Q: What is the target?

A: It is a bacterial DUF4160 domain-containing protein, and the site spans loops, strands and a largely hydrophobic helical face. Every structure and binding outcome here is a prediction, with no measurement behind it.

Q: The target sequence is: MPKLFEYLGIIIMFYSNEHEPIHVHGKFQGMESKAELIIIDGKLVDILIKEVRGKRPLEPAKQKDFKEFVAAFSDQIIQRWIDYFVYHKSITCIHIEGRVKR

The starting binder, a nanobody, is: EVQLVESGGGVVQPGGSLRLSCAASGFTSSDLVSYWYRQAAGIERELIASITYTGKTEYADSVKGRFTISRDNSENTMYLQMNSLRAEDTGLYYCVKIIQGPRGPGRLEKVWGQGTLVTVSS

Backbone model:
Amino acid sequence: MPKLFEYLGIIIMFYSNEHEPIHVHGKFQGMESKAELIIIDGKLVDILIKEVRGKRPLEPAKQKDFKEFVAAFSDQIIQRWIDYFVYHKSITCIHIEGRVKR
Amino acid sequence: EVQLVESGGGVVQPGGSLRLSCAASGFTSSDLVSYWYRQAAGIERELIASITYTGKTEYADSVKGRFTISRDNSENTMYLQMNSLRAEDTGLYYCVKIIQGPRGPGRLEKVWGQGTLVTVSS
């Protein structure tokens, strides 16, 4: 499973298959949450934070950081999903310095 | 229910042109990515052209510069303009879409058309 980004210590990566919604996992210190990206008419309309079965969710502060990042980088996350699952390209993890802006 | 119907295939001489169409019904615009495969006899399917929801296009080296993928969202139709056709372009051309949402929010579906035959021969 390719790592996509590292942001404020959170590892953001794919775990999905092509039959689930586009989603990324945020992993931090053994805790893990999932963000599902809801796309309608070619636009991101929602990001749903879900628990991962068998894992403790990210603590509230880290979950907020995770969701903010996914919202700010949603187009790049979606493009990387296409690159990986449709084009079968390798993905290079990008380390993000500092906090994203809303 | 989303259905894809290809048209525009046929017999053409080398150097000729064809325009394939892929009409989608039952859904207006939720494409994540749309693309064309082609399959010659005895060969695995080849991804030849794609267009993403942002309009970014990519092409296989074998068709780059000769084929152009495009879409018209108002008609819910994707096109493949094929110029300077060669014998090796002969094959069954499928349109494929990855879409989100027709059976419920968040679910991805991969939808295939039936294929349209392109034959390039003298």

How do they meet?

A: With each chain numbered sequentially, not by an antibody scheme, the binder's CDR1 and CDR2 loops cover the target's helical I78, W81, I82, V86 and Y87. CDR1 also reaches target D41, while CDR3 meets W81, the loop around P21 and the strand carrying L37 and I39.

Q: What does the first step, V33F+K56N+Q100M, do to the binder?

A: V33 rests on target I82, K56 grazes Q79, and Q100 hydrogen-bonds to the backbone of L37 and I39. Computed binding goes down, so the start remains the running best. No reliable pose emerges. Methionine cannot replace glutamine's hydrogen bonds, which may contribute.

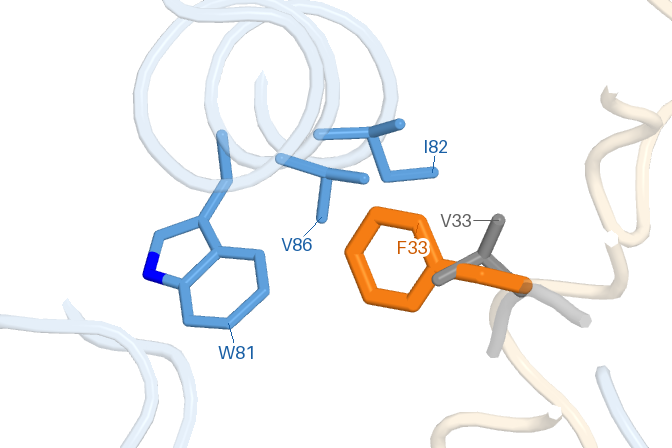
V33F is shown near target W81, I82 and V86, with the old side chain gray, the new one orange and target residues blue. Only one of the repeated predictions is pictured each time, with dashes for its possible hydrogen bonds; the text counts only contacts that most of the models share.

Q: What about S30K+Y53F+I98N+R107Q?

A: Y53 touches target G42 and I78 and hydrogen-bonds to D75, I98 meets W81, and S30 and R107 skim target loops. The variant underperforms in silico. Its placement is uncertain, but losing the tyrosine hydroxyl or the hydrophobic I98 could be costly.

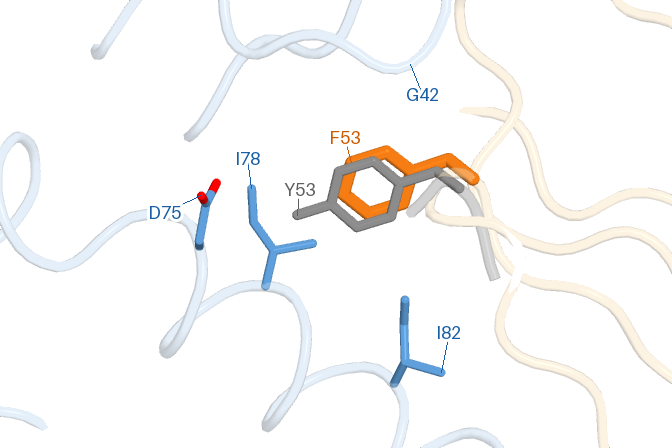
Y53F is shown with target G42, D75, I78 and I82.

Q: And P102R+P105G+L108V, all in CDR3?

A: Neither proline has a steady contact, while L108 lies against target E18, E20, P21 and W81. The modelled interface improves, making this the running best. R102 reaches target I40, G105 brushes P21 and I38, and V108 touches P21, I22 and W81 while forming a backbone hydrogen bond with E20. Removing two rigid prolines may let the loop settle, though no mutation is isolated.

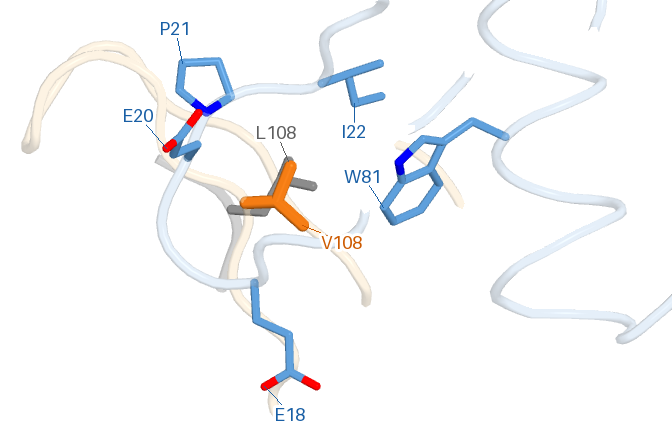
L108V is shown with target E18, E20, P21, I22 and W81.

Q: How does E58R+I98T+V108L fare?

A: E58 forms a salt bridge with target K89, I98 touches W81 and V86, and V108 sits between the P21 loop and W81. The variant is predicted to bind more weakly. Without a dependable pose, repulsion from target K89 and reduced packing by threonine are only possibilities.

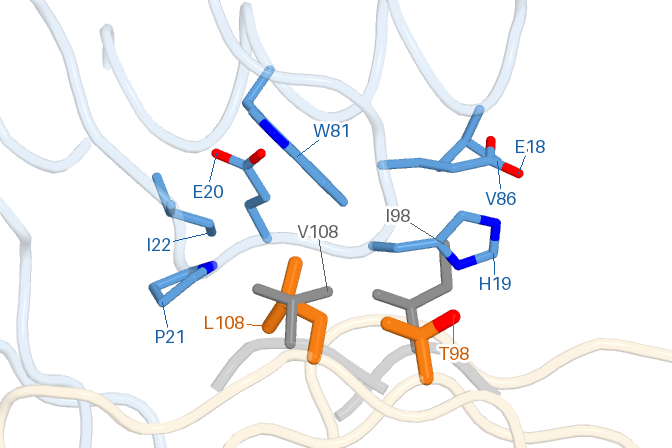
V108L+I98T is shown with target E20, P21, W81 and V86.

Q: What happens with G105V+R107W?

A: G105 lightly contacts target P21 and I38, while R107 lies along H19 and E20, hydrogen-bonding to the H19 backbone. Computed binding drops sharply. The arrangement is unresolved; the loop may need glycine's flexibility or arginine's hydrogen bond.

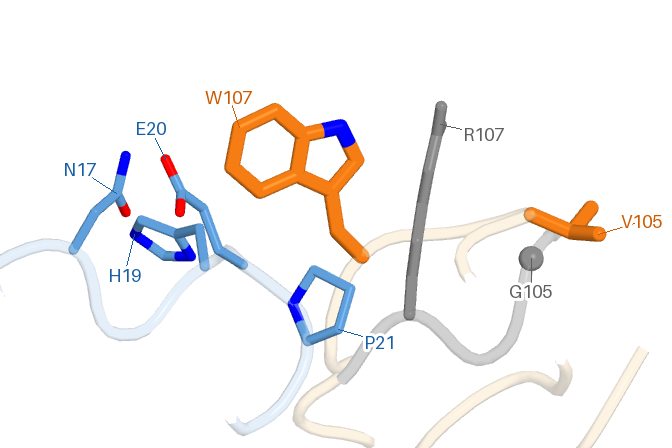
G105V+R107W is shown with target N17, H19, E20 and P21.

Q: And S30G+V33A+G106H?

A: S30 hydrogen-bonds to the target backbone at D41 and G42, V33 touches I82 and V86, and G106 grazes P21. This step underperforms in silico. No trustworthy structure results, but shortening both CDR1 side chains plausibly sacrifices polar and hydrophobic contacts.

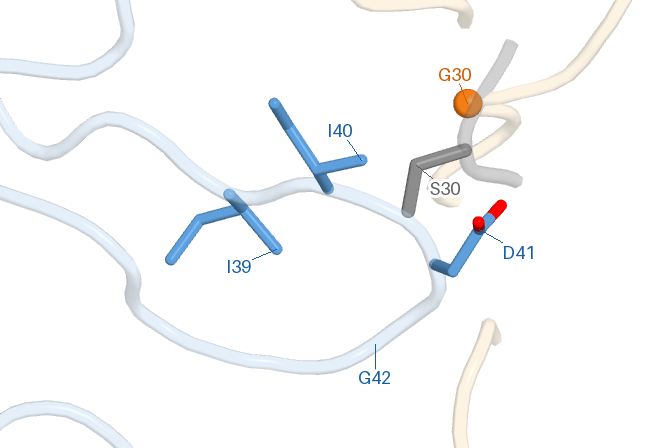
S30G is shown with target I39, I40, D41 and G42.

Q: What comes of Y53L+G101H+G106E?

A: Y53 links target G42, I78 and D75, whereas the glycines make little or no contact. Much weaker binding is predicted. The new contacts cannot be assigned. Leucine lacks tyrosine's ring and hydroxyl, and replacing the glycines could strain CDR3.

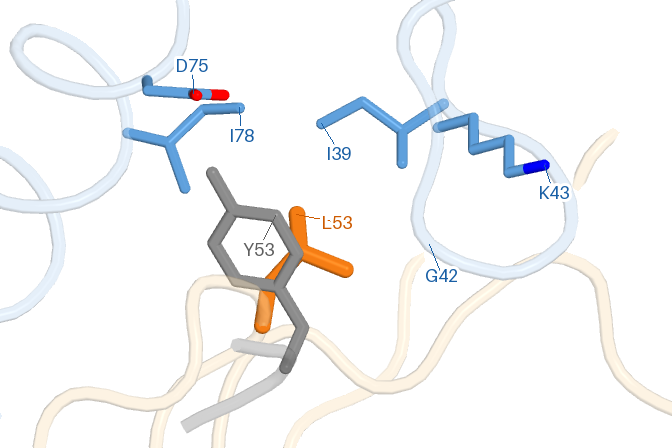
Y53L is shown with target G42, D75 and I78.

Q: What about Y35L+T52I?

A: Y35 in CDR1 leans on target V86, and T52 in CDR2 on I82. Computed binding goes up, and both mutations join the running best. L35 only just reaches target V86, while I52 stays against I82. Isoleucine might suit that nonpolar neighbour, but the contacts do not clearly explain the gain.

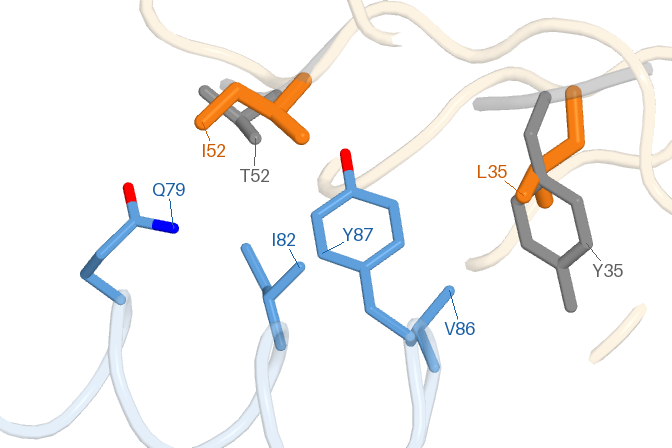
Y35L+T52I is shown with target Q79, I82, V86 and Y87.

Q: How does T28I+S30N+L35Y+V108L compare?

A: T28 has no steady partner, S30 bonds to the target's D41 backbone, L35 skims V86, and V108 touches W81. The modelled interface deteriorates. N30 bonds to target G42 instead and L108 keeps W81, while binder Y35 gains contact with target V86 as I98 loses it. The tyrosine may be displacing I98.

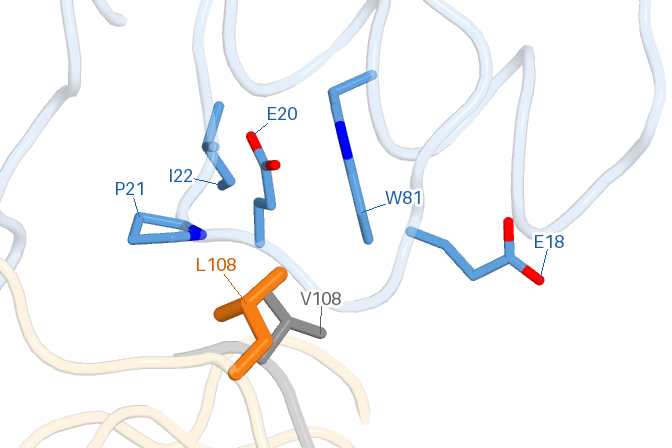
V108L is shown with target E18, E20, P21, I22 and W81.

Q: And V33H+Y53T?

A: Both original residues touch target I82, and Y53 also covers I78. The variant underperforms badly in silico. It has no convincing pose; more polar side chains probably suit this hydrophobic patch poorly, and threonine lacks tyrosine's reach.

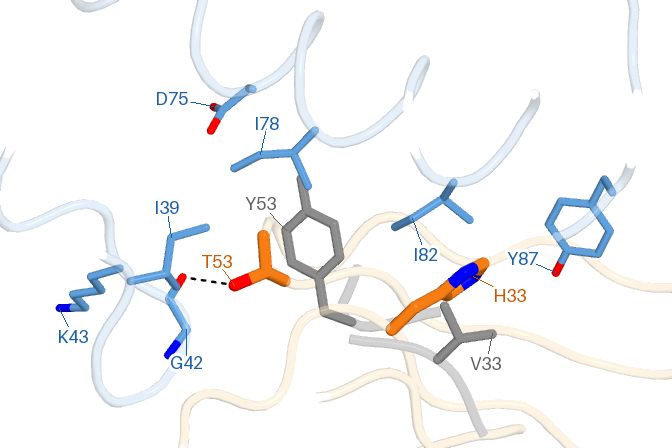
V33H+Y53T is shown with target D75, I78, I82 and Y87.

Q: What does Q100R+V108L+K110E do?

A: Q100 bonds to the target's L37 backbone and touches I39, V108 meets W81, and K110 has no lasting contact. Computed binding falls. L108 touches target I22 and W81 and E110 stays free, but R100 merely skims I38 to I40. Losing the hydrogen bond to the strand is a plausible cause.

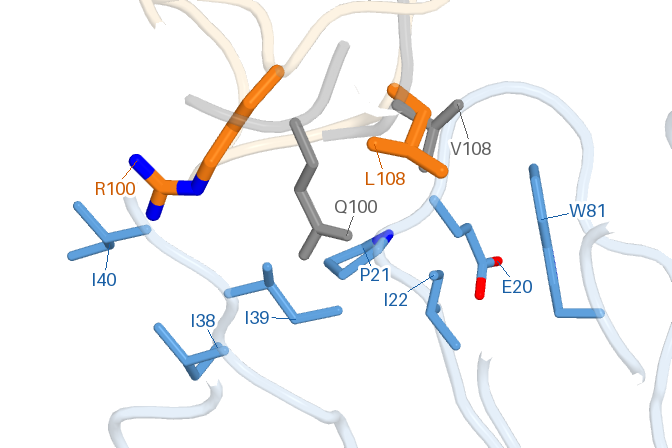
Q100R+V108L is shown with target I22, I38, I39, I40 and W81.

Q: What about S50I+Q100W?

A: Both original side chains form hydrogen bonds, S50 with target Y87 and Q100 with the L37 backbone. This variant is predicted to bind far more weakly. Its geometry is uncertain, but bulkier, more hydrophobic replacements could disrupt both polar anchors at once.

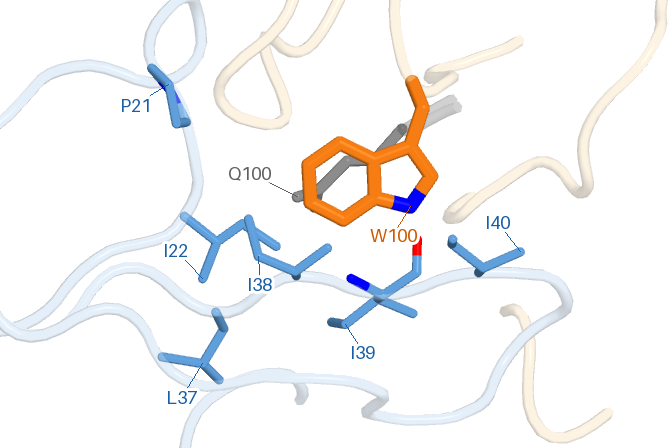
Q100W is shown with target I22, L37, I38 and I39.

Q: And I52T+V108L?

A: I52 sits against target I82, and V108 against W81. Computed binding is essentially unchanged, so the running best stays. T52 still touches target I82, while L108 contacts P21, I22 and W81 and bonds to the E20 backbone. Both positions seem to tolerate these alternatives, unless opposing effects cancel.

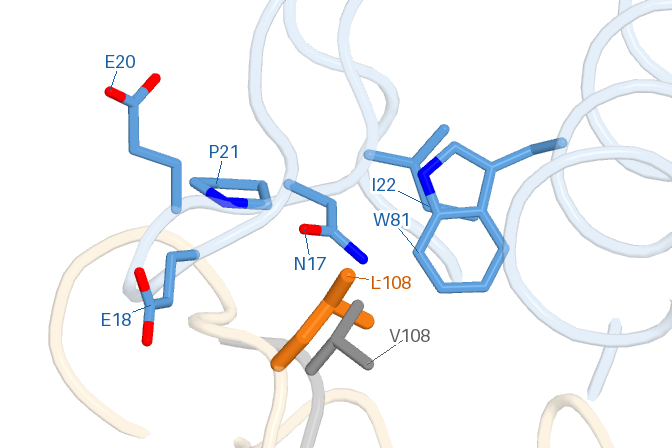
V108L is shown with target E20, P21, I22 and W81.

Q: How does E58A+V108Y turn out?

A: E58 touches target Y87 and pairs with K89, while V108 rests on W81. The modelled interface deteriorates markedly. A58 keeps target Y87 but has no salt bridge, and Y108 meets P21 and I22 instead of W81. Binder I98 also loses target W81, and Q100 its bond to L37, suggesting that the large ring dislodges CDR3.

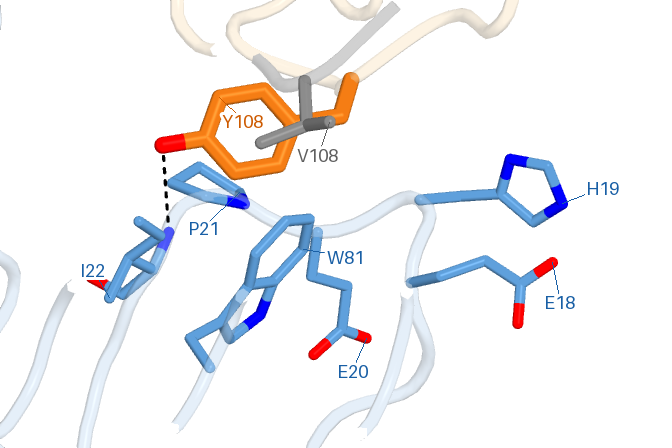
V108Y is shown with target E20, P21, I22 and W81.

Q: What happens with S30R+E58Y+R103A?

A: S30 bonds to the target's D41 backbone, E58 engages Y87 and K89, and R103 has no steady partner. This step outperforms in silico and becomes the running best. R30 lies against target I40, Y58 meets Y87, and A103 stays free. Binder Q100 and V108 regain bonds to the target backbone at I39 and E20. The salt bridge appears dispensable, perhaps because aromatic packing compensates.

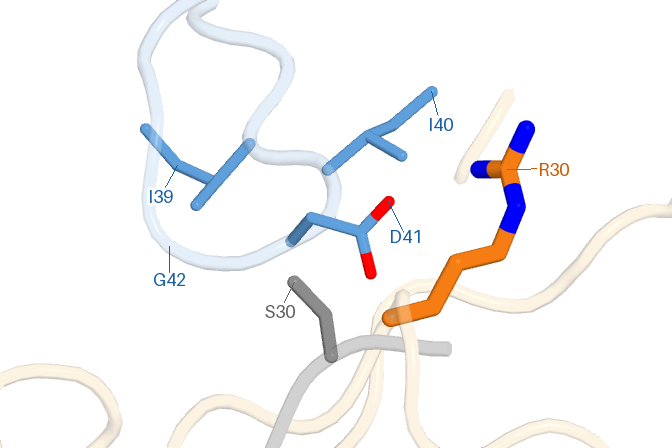
S30R is shown with target I39, I40, D41 and G42.

Q: And D31A+I99Y+G101N+G104R?

A: None of these residues contacts the target steadily. The variant is predicted to bind more tightly and takes over as the running best. The replacements make no steady contact either, but binder R30 gains target D41 and L32 gains W81, while some other contacts lapse. The cause is unclear, possibly loop shape or overall charge.

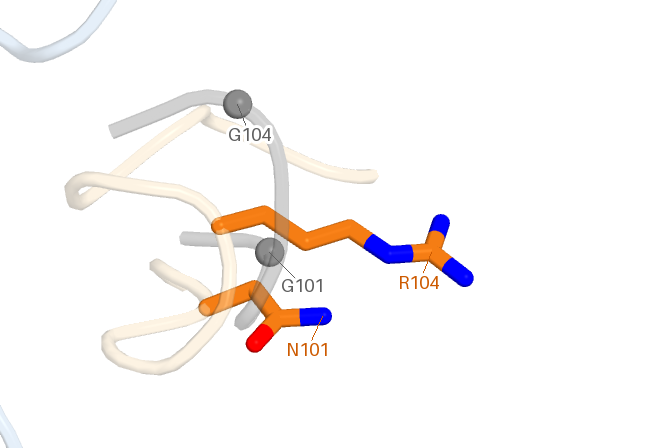
G101N+G104R is shown, with no target residue close enough to draw.

Q: What about R30K+S50Y?

A: R30 rests on target D41 with a backbone hydrogen bond, and S50 hydrogen-bonds to Y87. Computed binding goes down. K30 keeps target D41, while Y50 touches I82 and Y87 and bonds to D83 instead. Binder L32 loses target W81 and I98 loses V86, so the added bulk may shift the binder along the helical face.

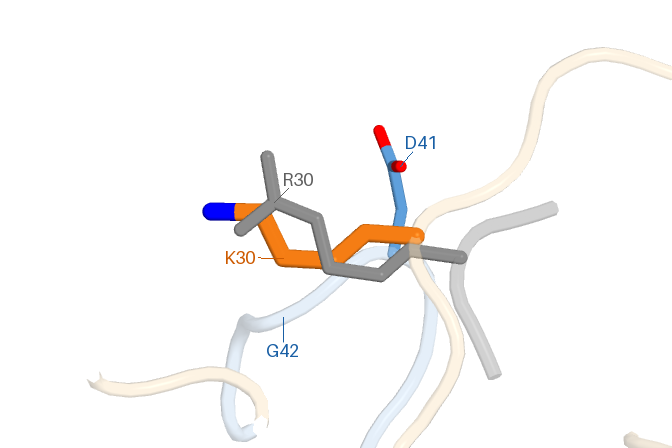
R30K is shown with target D41 and G42.

Q: Which design comes out best overall?

A: It combines P102R+P105G+L108V, Y35L+T52I, S30R+E58Y+R103A and D31A+I99Y+G101N+G104R. It far outperforms the start in silico, and its interface is predicted with confidence.

Its sequence is: EVQLVESGGGVVQPGGSLRLSCAASGFTSRALVSLWYRQAAGIERELIASIIYTGKTYYADSVKGRFTISRDNSENTMYLQMNSLRAEDTGLYYCVKIYQNRARGGRVEKVWGQGTLVTVSS

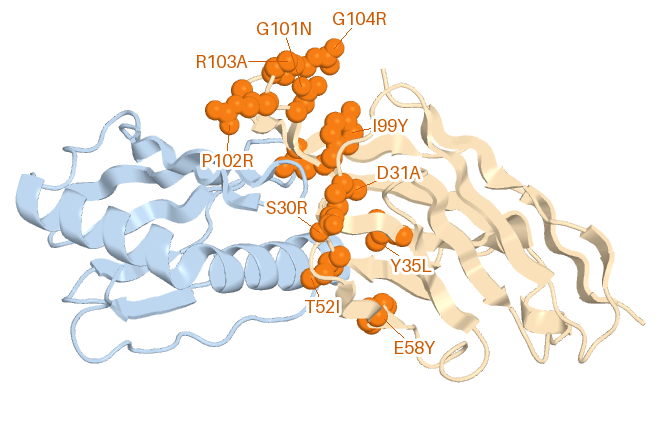
The final complex shows the target in pale blue and the binder in pale orange, with side chains that differ from the start as orange spheres.

Q: What does this target want from a binder?

A: Because the mutations come in groups, each preference is an inference. On the target's helical face, the predictions favor hydrophobic cover: binder L32 and V108 on W81, V33 and I52 on I82, I98 on V86, and L47 and Y58 on Y87. They also favor well-placed polar groups, with binder Y53 bonding to target D75, the small S50 to Y87, and Q100 to the backbone of L37 and I39. Binder S29, R30 and R102 hold the target's I40 and D41.

Threonine at binder position 52 and leucine at 108 appear tolerable together, and positions without direct contacts are worth varying. The predictions disfavor combinations that replace V33, Y53 or Q100, make I98 polar, or put bulky rings at binder positions 50, 107 or 108.